# A nanobody against a DUF4251 domain-containing protein

## The starting interface

The starting design is a nanobody whose CDR2 loop rests against a helix of the target, a DUF4251 domain-containing protein from Christiangramia aestuarii. All complexes here are computer models, and all binding outcomes are predictions drawn from them, not measurements.

Target: MYRSRFQNFIFKYIFFLSGLLLLNSCGGSKNNMEQEDFNELSQLVESGKFEIENTWAIPLGGGNINLIGNPNSIEIMGDSVEVYLPYFGVRQSGGSYDGEAGIKLKDKIRNLKVDEDPTKGKIDFKFETSQNTENLNFIISLYSNNKARTQVISSQRTSISYDGIISKLEKN

Starting nanobody: QVQLVETGGGLVQPGGSLRLSCTASGFNFQFYIMTWYRQAPGKQRELVAVITPLFGRTNYTDSVRGRFTISRDNTKNMVYLQMNSLKPEDTAVYYCNVEETSSWGQGTQVTVSS

Folding the sequences together gives this model.
Amino acid sequence: MYRSRFQNFIFKYIFFLSGLLLLNSCGGSKNNMEQEDFNELSQLVESGKFEIENTWAIPLGGGNINLIGNPNSIEIMGDSVEVYLPYFGVRQSGGSYDGEAGIKLKDKIRNLKVDEDPTKGKIDFKFETSQNTENLNFIISLYSNNKARTQVISSQRTSISYDGIISKLEKN
Amino acid sequence: QVQLVETGGGLVQPGGSLRLSCTASGFNFQFYIMTWYRQAPGKQRELVAVITPLFGRTNYTDSVRGRFTISRDNTKNMVYLQMNSLKPEDTAVYYCNVEETSSWGQGTQVTVSS
């Protein structure tokens, strides 16, 4: 079951990926390298199986906080998202009686909006999710150099941004 | 559970056109690659066209490229196959599918005959 279905899935994606690369073959050698990086990013996002690990937290009101050595992630798998992010900021309403201060959730993605801008080498990946009674809007900007800027807008806490790197999700 | 219902097949003369529709349910349609397959009598099911969920990128098997167009409507959970310039060798039962699941619909018969 798994091996046969996995091989068929890979074959179809490889067949599709070859076609995608040909679509971006017009241009000079420098543009081809930038187009190839964007094509790889686009294929990664289209796969629906990726993660973002952040190296900086950027709270509203100032001060970047270095996250190196602090495990954190935003994992996308199909219509599902798993988030583990440290939070720095102010809670304006509500509260968790369980005392969890960060953003930790497993949820379904709602209201997904994805927009490509190949001329800027940018993909916008926006969705809604929730943690208990807290509603969260994720606004993720992805770039051809695999940098990611994530803004999290909360119904209960001041917004926060993160700078990080998108990569393939190896989790199975 | 995944359910796929194909419609729009029929009998058509060579050079004619048909538009196939596939209604999908039981999964979050907007996140998945959708495909069209076909199976002629006595032959293996073969891939015809594919469309990606987010950016709507398409590809086709060589024998239909330029004649068939796959499209999707994520608000209606539908995928379409516009078939133009039909040939007798396009005669088959046509199926849609989602990311190679084992769930198949009944298909829709396309017959191209002079």
């Amino acid at each position: 079951m798994y091996r046969s279905r996995f091989q068929n899935f890979i074959f179809k994606y490889i067949f599709f990926l070859s076609g995608l690369l040909l679509l971006n073959s017009c241009g000079g050698s420098k543009n081809n390298m930038e187009q190839e990086d964007f094509n790889e990013l686009s294929q990664l996002v289209e796969s629906g199986k990726f993660e973002i690990e952040n190296t900086w937290a950027i709270p509203l009101g100032g001060g970047n906080i270095n996250l190196i050595g602090n495990p954190n992630s935003i994992e996308i798998m199909g219509d599902s998202v798993e988030v583990y992010l440290p939070y720095f900021g102010v809670r304006q309403s509500g509260g968790s009686y369980d005392g969890e201060a960060g953003i930790k959730l497993k949820d379904k993605i709602r209201n997904l909006k994805v927009d490509e801008d190949p001329t800027k080498g940018k993909i916008d990946f926006k969705f809604e999710t929730s943690q208990n009674t807290e509603n969260l809007n994720f606004i993720i900007s992805l770039y051809s150099n695999n940098k990611a800027r994530t803004q999290v807008i909360s119904s209960q806490r001041t917004s926060i941004s993160y700078d990080g790197i998108i990569s393939k999700l190896e989790k199975n | 559970q995944v359910q796929l219902v194909e419609t729009g097949g029929g009998l058509v003369q060579p050079g004619g056109s048909l538009r196939l529709s596939c209604t999908a349910s039981g999964f979050n349609f907007q996140f998945y690659i959708m495909t069209w397959y076909r199976q002629a009598p006595g032959k293996q099911r073969e891939l015809v066209a594919v469309i990606t969920p987010l950016f709507g990128r398409t590809n086709y098997t060589d024998s239909v490229r330029g004649r068939f167009t796959i499209s999707r409507d994520n608000t209606k959970n539908m995928v379409y196959l516009q078939m133009n310039s039909l040939k007798p060798e396009d005669t088959a039962v046509y199926y849609c599918n989602v990311e190679e699941t084992s769930s198949w619909g009944q298909g829709t018969q396309v017959t191209v005959s002079s």

Residues are numbered sequentially along each chain, without an antibody numbering scheme.

In CDR2, T52, L54 and F55 gather around the target's helical E46, while R57 reaches the target's S42 and E116. In CDR1, F31 lies against target loop residues G78, D79, I109 and L112. In CDR3, E99 and E100 touch the target's F9. Each mutant is built from, and compared with, the running best, initially this design.

## CDR1 and CDR2 around the target's D79 and E46

With N to L at position 28, predicted binding drops. The binder's N28, in CDR1, only grazes the target's D79, yet the mutant has no reliable placement on the target. Leucine may be a poor neighbor for a carboxylate, though so faint a contact explains little.

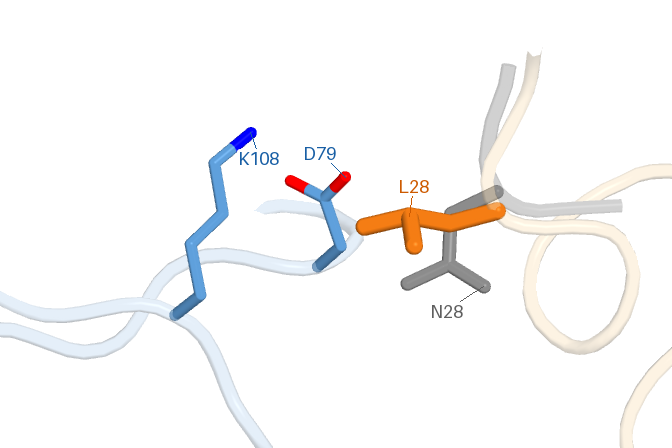
N to L at position 28 near the target's D79 and K108, with the old side chain gray, the new one orange and target residues blue. The close-ups each come from a single predicted structure, whose polar contacts are dashed; the text follows the consensus of the predictions, so the two can differ.

Consider T to V at position 52. The prediction is much weaker binding. The binder's T52 lies against the target's F16 and E46 and hydrogen bonds to E46; with valine, no dependable pose emerges. Valine has nearly the same shape but no hydroxyl, which suggests that filling this space beside a carboxylate without bonding to it is costly.

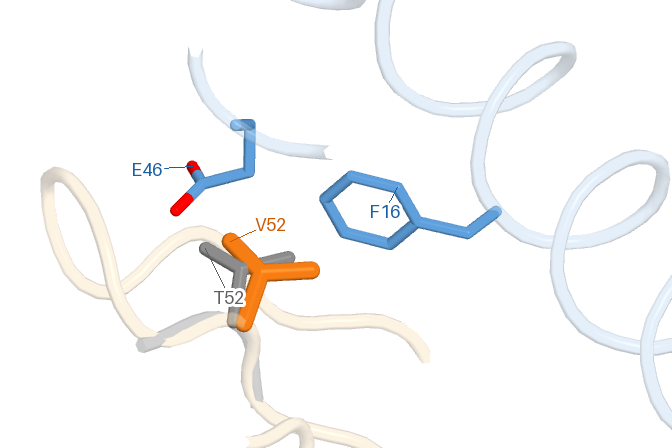
T to V at position 52, overlaid on the earlier pose, with the target's F16 and E46.

The mutant carrying T to I at position 52 and S to W at position 102 is predicted to bind far more loosely. Its placement is uncertain. Isoleucine again puts hydrocarbon where a hydroxyl met the target's E46, while tryptophan enlarges a CDR3 residue that only brushed the target's R5. The first change resembles the valine case, but either could contribute.

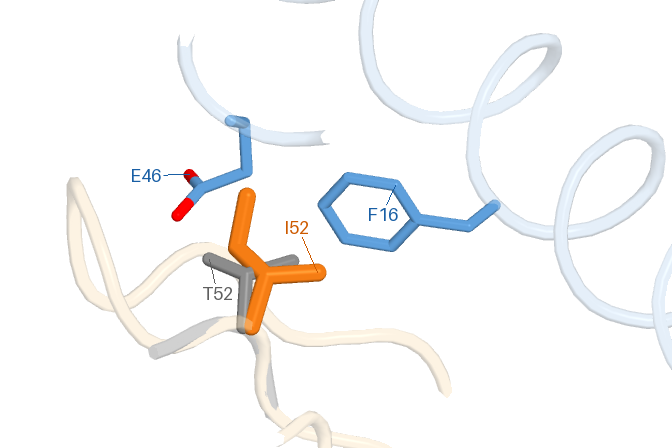
T to I at position 52, overlaid on the earlier pose, with the target's F16 and E46.

Given T to N at position 35 and G to R at position 56, modeled binding falls. The binder's T35 has no lasting target contact, and G56 just skims the target's E46. Arginine might seem a natural partner for glutamate, but the mutant finds no convincing pose. The contacts do not reveal which mutation is responsible.

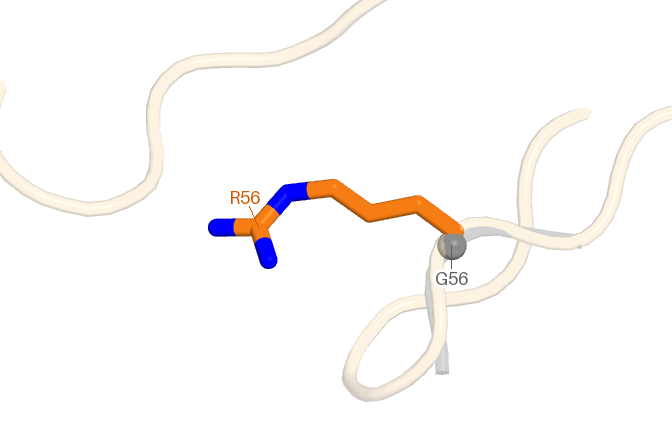
G to R at position 56, overlaid on the earlier pose, with no target residue near enough to draw.

Take N to F at position 28 with L to Q at position 54. The predicted effect is a large loss of binding. The binder's L54 sits against the target's V45 and E46, with a backbone hydrogen bond to E46, whereas the mutant cannot be placed with confidence. Polar glutamine may suit V45 poorly, but phenylalanine near the target's D79 is also a suspect.

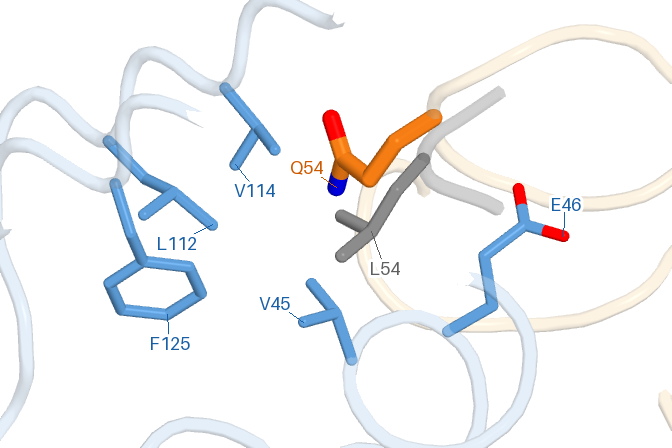
L to Q at position 54, with the target's V45, E46, L112, V114 and F125.

The sequence with T to H at position 52 is expected to hold the target much more loosely. No trustworthy pose remains. Histidine can donate a hydrogen bond, as threonine does to the target's E46, so polarity alone is apparently not enough. The ring may be too bulky here.

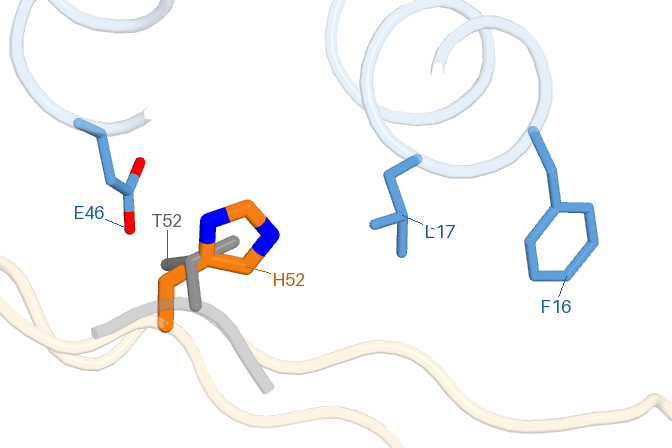
T to H at position 52, with the target's F16, L17 and E46.

With P to S at position 53 and F to K at position 55, predicted binding drops sharply. The binder's P53 hardly meets the target's E46, but F55 spreads across the target's S42, V45, E46, V114, E116 and I123. The mutant has no well-defined pose. Lysine could match the acids but lacks a broad face for the hydrophobic residues, and losing proline may also loosen the loop.

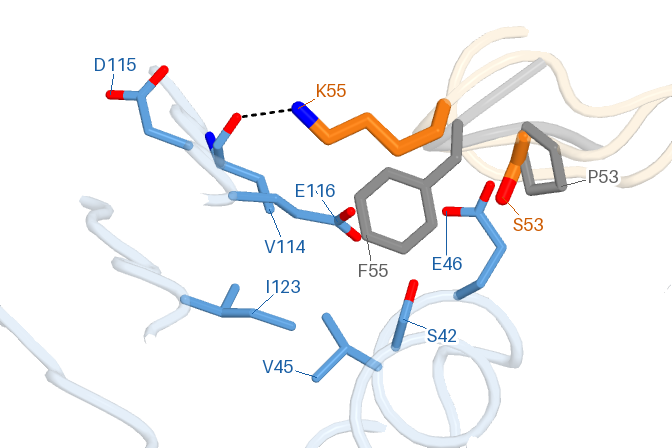
F to K at position 55 and P to S at position 53, with target residues including V45, E46, V114, E116 and I123.

Now consider R to K at position 57. The prediction is reduced binding. The binder's R57 lies along the target's F16 and L20, hydrogen bonds to S42 and forms a salt bridge with E116. Lysine keeps the charge but yields no reliable pose, suggesting that arginine's reach and its flat, multiply bonding tip matter.

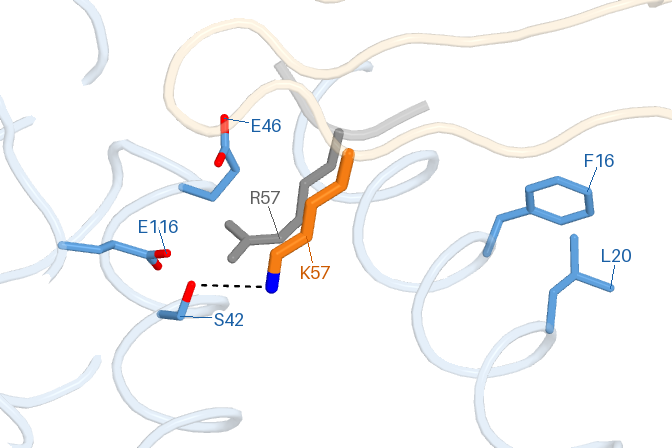
R to K at position 57, with the target's F16, L20, S42, E46 and E116.

## The target's loops and the hydrophobic patch beside the helix

The mutant with F to L at position 31 and T to G at position 35 is predicted to bind about as tightly as the running best. The pose shifts, and the binder's L31 touches only the target's D79, giving up G78, I109 and L112. Position 35 stays out of steady contact. The lost packing shows no clear net cost, which the contacts leave unexplained, and the starting design remains the running best.

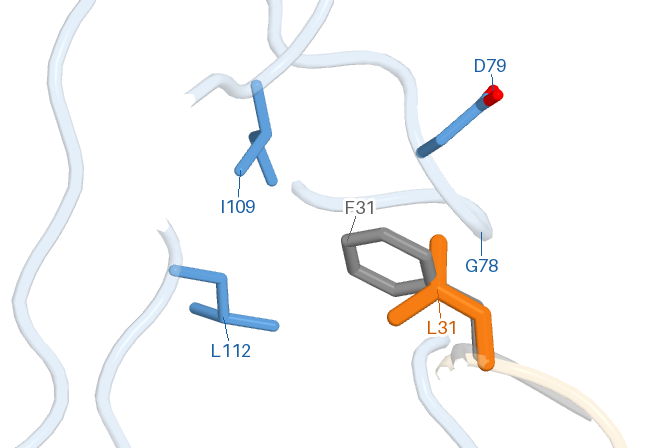
F to L at position 31, with the target's G78, D79, I109 and L112.

Given L to Y at position 54, predicted binding rises greatly. The binder's Y54 keeps leucine's contacts with the target's V45 and E46, including the backbone hydrogen bond, and extends to L112, V114 and F125. The larger ring plausibly fills a hydrophobic patch that leucine only bordered.

Elsewhere, the binder's Y32 now rests on the target's G78 and hydrogen bonds to both the side chain and backbone of D79, while the binder's F55 lets go of V45. This mutant becomes the running best.

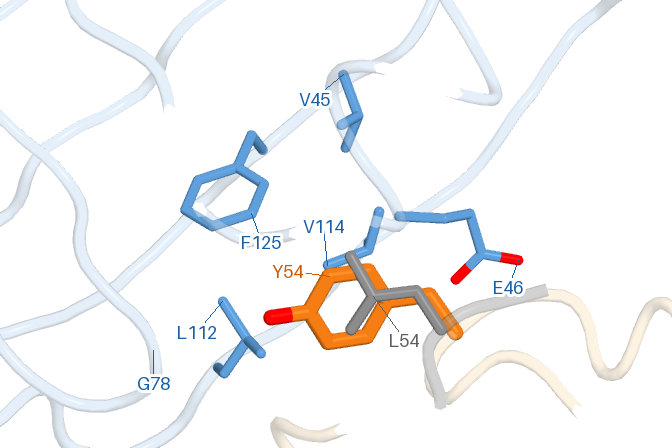
L to Y at position 54, with the target's V45, E46, G78, L112, V114 and F125.

Take Y to K at position 32. The predicted effect is weaker binding. Tyrosine's contacts with the target's G78 and D79 vanish, and lysine makes no persistent contact despite the nearby negative charge. The binder's Y54 also loses the target's F125, and F55 trades D115 for V45. A rigid ring presenting a hydroxyl seems to suit this loop better than a flexible cation.

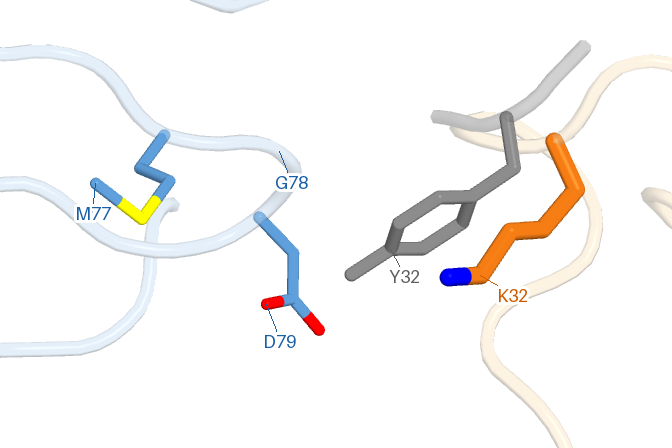
Y to K at position 32, with the target's M77, G78 and D79.

The sequence with Y to R at position 32 and F to L at position 55 is expected to bind far more loosely. Arginine, like lysine, fails to engage the target's loop. The binder's L55 keeps most of phenylalanine's contacts, exchanging the target's D115 for S42.

The binder's Y54 leaves the target's V45 and V114 for G48 and the backbone of G78, and R57 loses a salt bridge it makes with E46 in the running best. The damage cannot be divided between the two mutations.

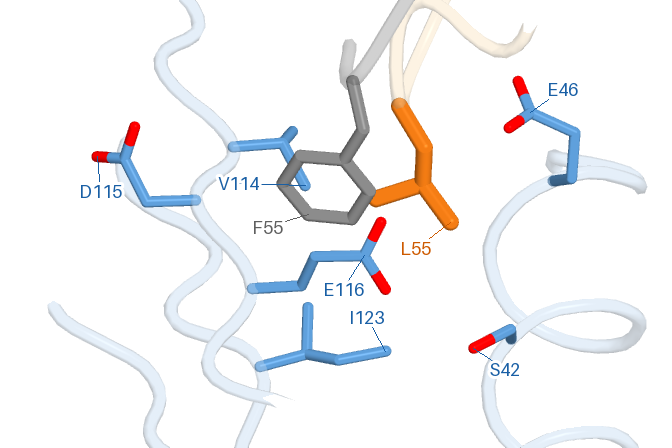
F to L at position 55, with the target's S42, E46, V114, D115, E116 and I123.

With F to H at position 31, modeled binding falls steeply. Phenylalanine covers the target's G78, D79, I109 and L112, while histidine leaves the complex without a credible pose. Since leucine was tolerated in an earlier double mutant, hydrophobic character may matter more here than having a ring.

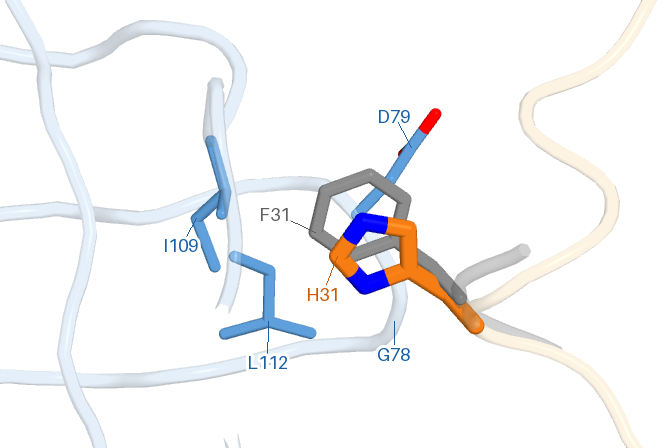
F to H at position 31, with the target's G78, D79, I109 and L112.

## The fit along the helix and its flanks

Consider I to P at position 33 with T to G at position 52. The prediction is stronger binding. The binder's I33 only skims the target's Y13, E46 and S47, whereas proline settles against S47. Glycine gives up threonine's hydrogen bond to E46 and its packing, by now against L17 and E46.

The pose shifts, and the backbone of the binder's G56 bonds to E46 instead. The binder's Y32 gains packing on the target's D79 and F55 regains V45, although R57 loses its E46 salt bridge. Removing the side chain at 52 may let the loop reseat in a way valine, isoleucine and histidine cannot, but neither mutation is tested alone. Both join Y54 in the new running best.

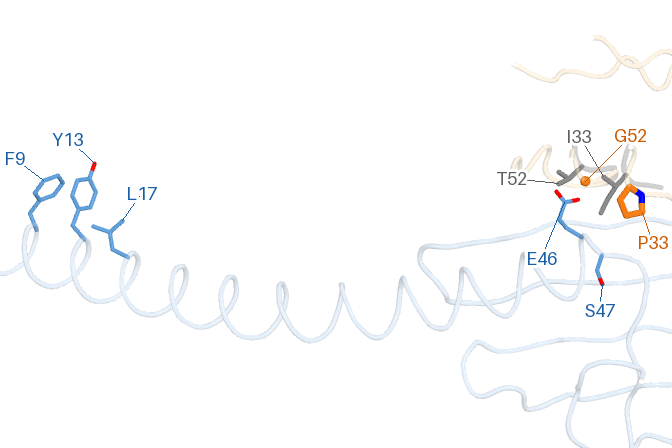
I to P at position 33 and T to G at position 52, with the target's F9, Y13, L17, E46 and S47.

The mutant with P to M at position 33 and G to T at position 52 is predicted to bind much more loosely. Methionine loses the target's S47 and finds no steady partner. Threonine's hydrogen bond to E46 returns, as does the R57 salt bridge, but the pose moves and the recent gains at the binder's Y32, F55 and G56 disappear. Those restored bonds evidently do not make up for the changed fit.

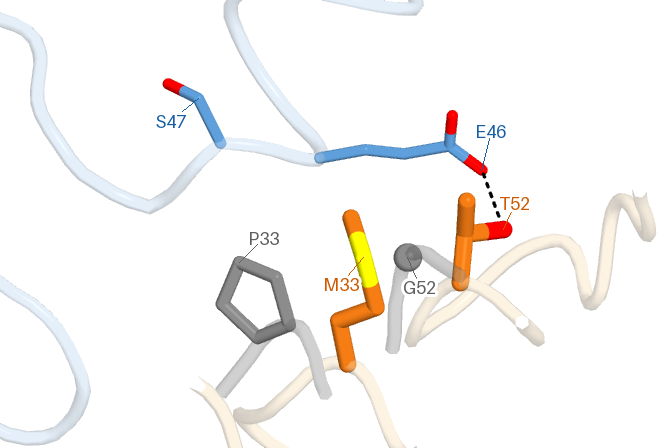
P to M at position 33 and G to T at position 52, with the target's E46 and S47.

Given Y to L at position 32, predicted binding drops sharply. Leucine only brushes the target's G78 and cannot supply tyrosine's hydrogen bonds to D79. The pose shifts, and the binder's R57 loses a hydrogen bond to the target's N39. Together with lysine and arginine, this suggests that neither charge nor hydrophobicity alone replaces tyrosine.

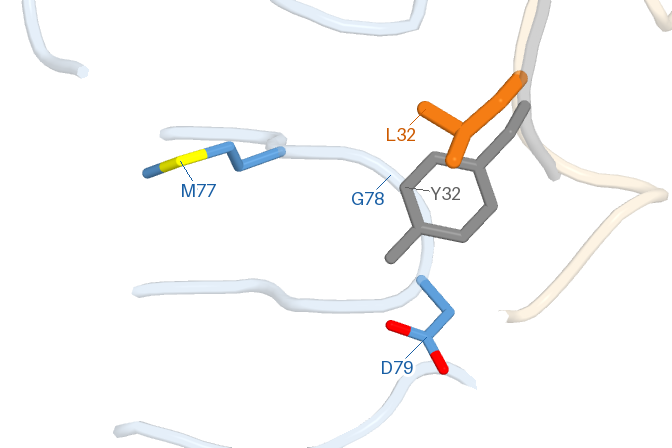
Y to L at position 32, with the target's M77, G78 and D79.

Take F to H at position 55. The predicted effect is a large loss of binding. Histidine keeps the backbone bond to the target's E46, still touches V114 and E116, and adds a hydrogen bond to the backbone of V114. However, packing on V45, E46, D115 and I123 is lost as the pose shifts, and the binder's Y54 picks up the target's G48. Broad nonpolar coverage appears to be worth more than the added bond.

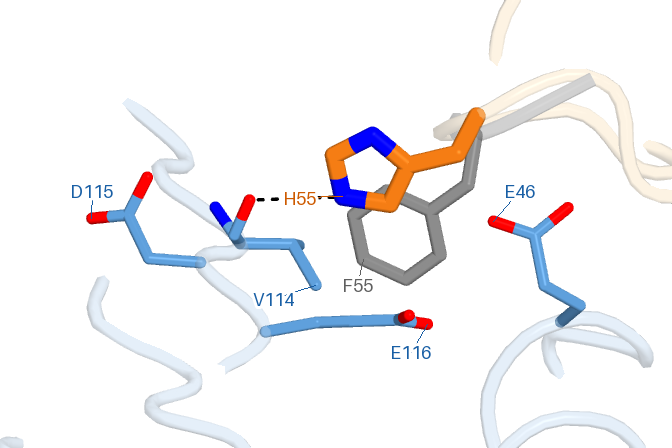
F to H at position 55, with the old binder overlaid on the new pose and the target's E46, V114, D115 and E116.

## What the target wants

The best design overall carries I to P at position 33, T to G at position 52 and L to Y at position 54. Its modeled interface is confident, and it is predicted to bind far better than the start.

Final nanobody: QVQLVETGGGLVQPGGSLRLSCTASGFNFQFYPMTWYRQAPGKQRELVAVIGPYFGRTNYTDSVRGRFTISRDNTKNMVYLQMNSLKPEDTAVYYCNVEETSSWGQGTQVTVSS

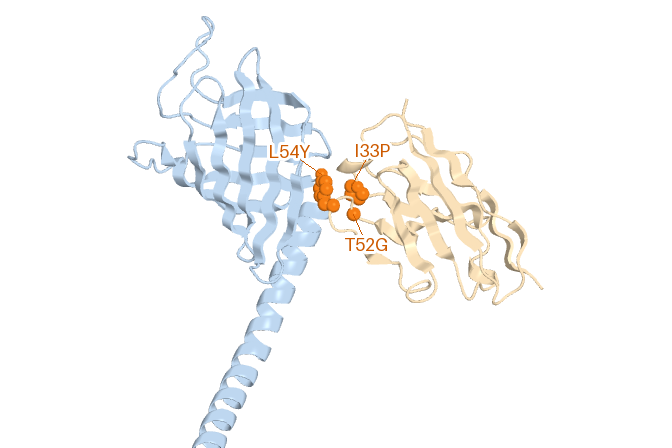
The whole final complex, with the target pale blue, the binder pale orange and side chains that differ from the start as orange spheres.

The predictions favor an interface centered on the target's E46, held by backbone hydrogen bonds from binder positions 54 through 57. Beside it they favor two aromatic rings: Y54 over the target's V45, L112, V114 and F125, and F55 reaching V114 and I123. Position 57 does better with arginine than lysine, finally bonding to the target's N39 and S42.

In CDR1, the models favor tyrosine at 32 for hydrogen bonds to the target's D79, a hydrophobic residue at 31, and asparagine at 28, which ends up bonding to D79 too. Proline at 33 and glycine at 52 are favored as a pair.

They disfavor valine, isoleucine or histidine at binder position 52, histidine in place of phenylalanine at 31 or 55, and leucine at 28 or 32. They also give no support to adding positive charges simply because acidic target residues lie nearby.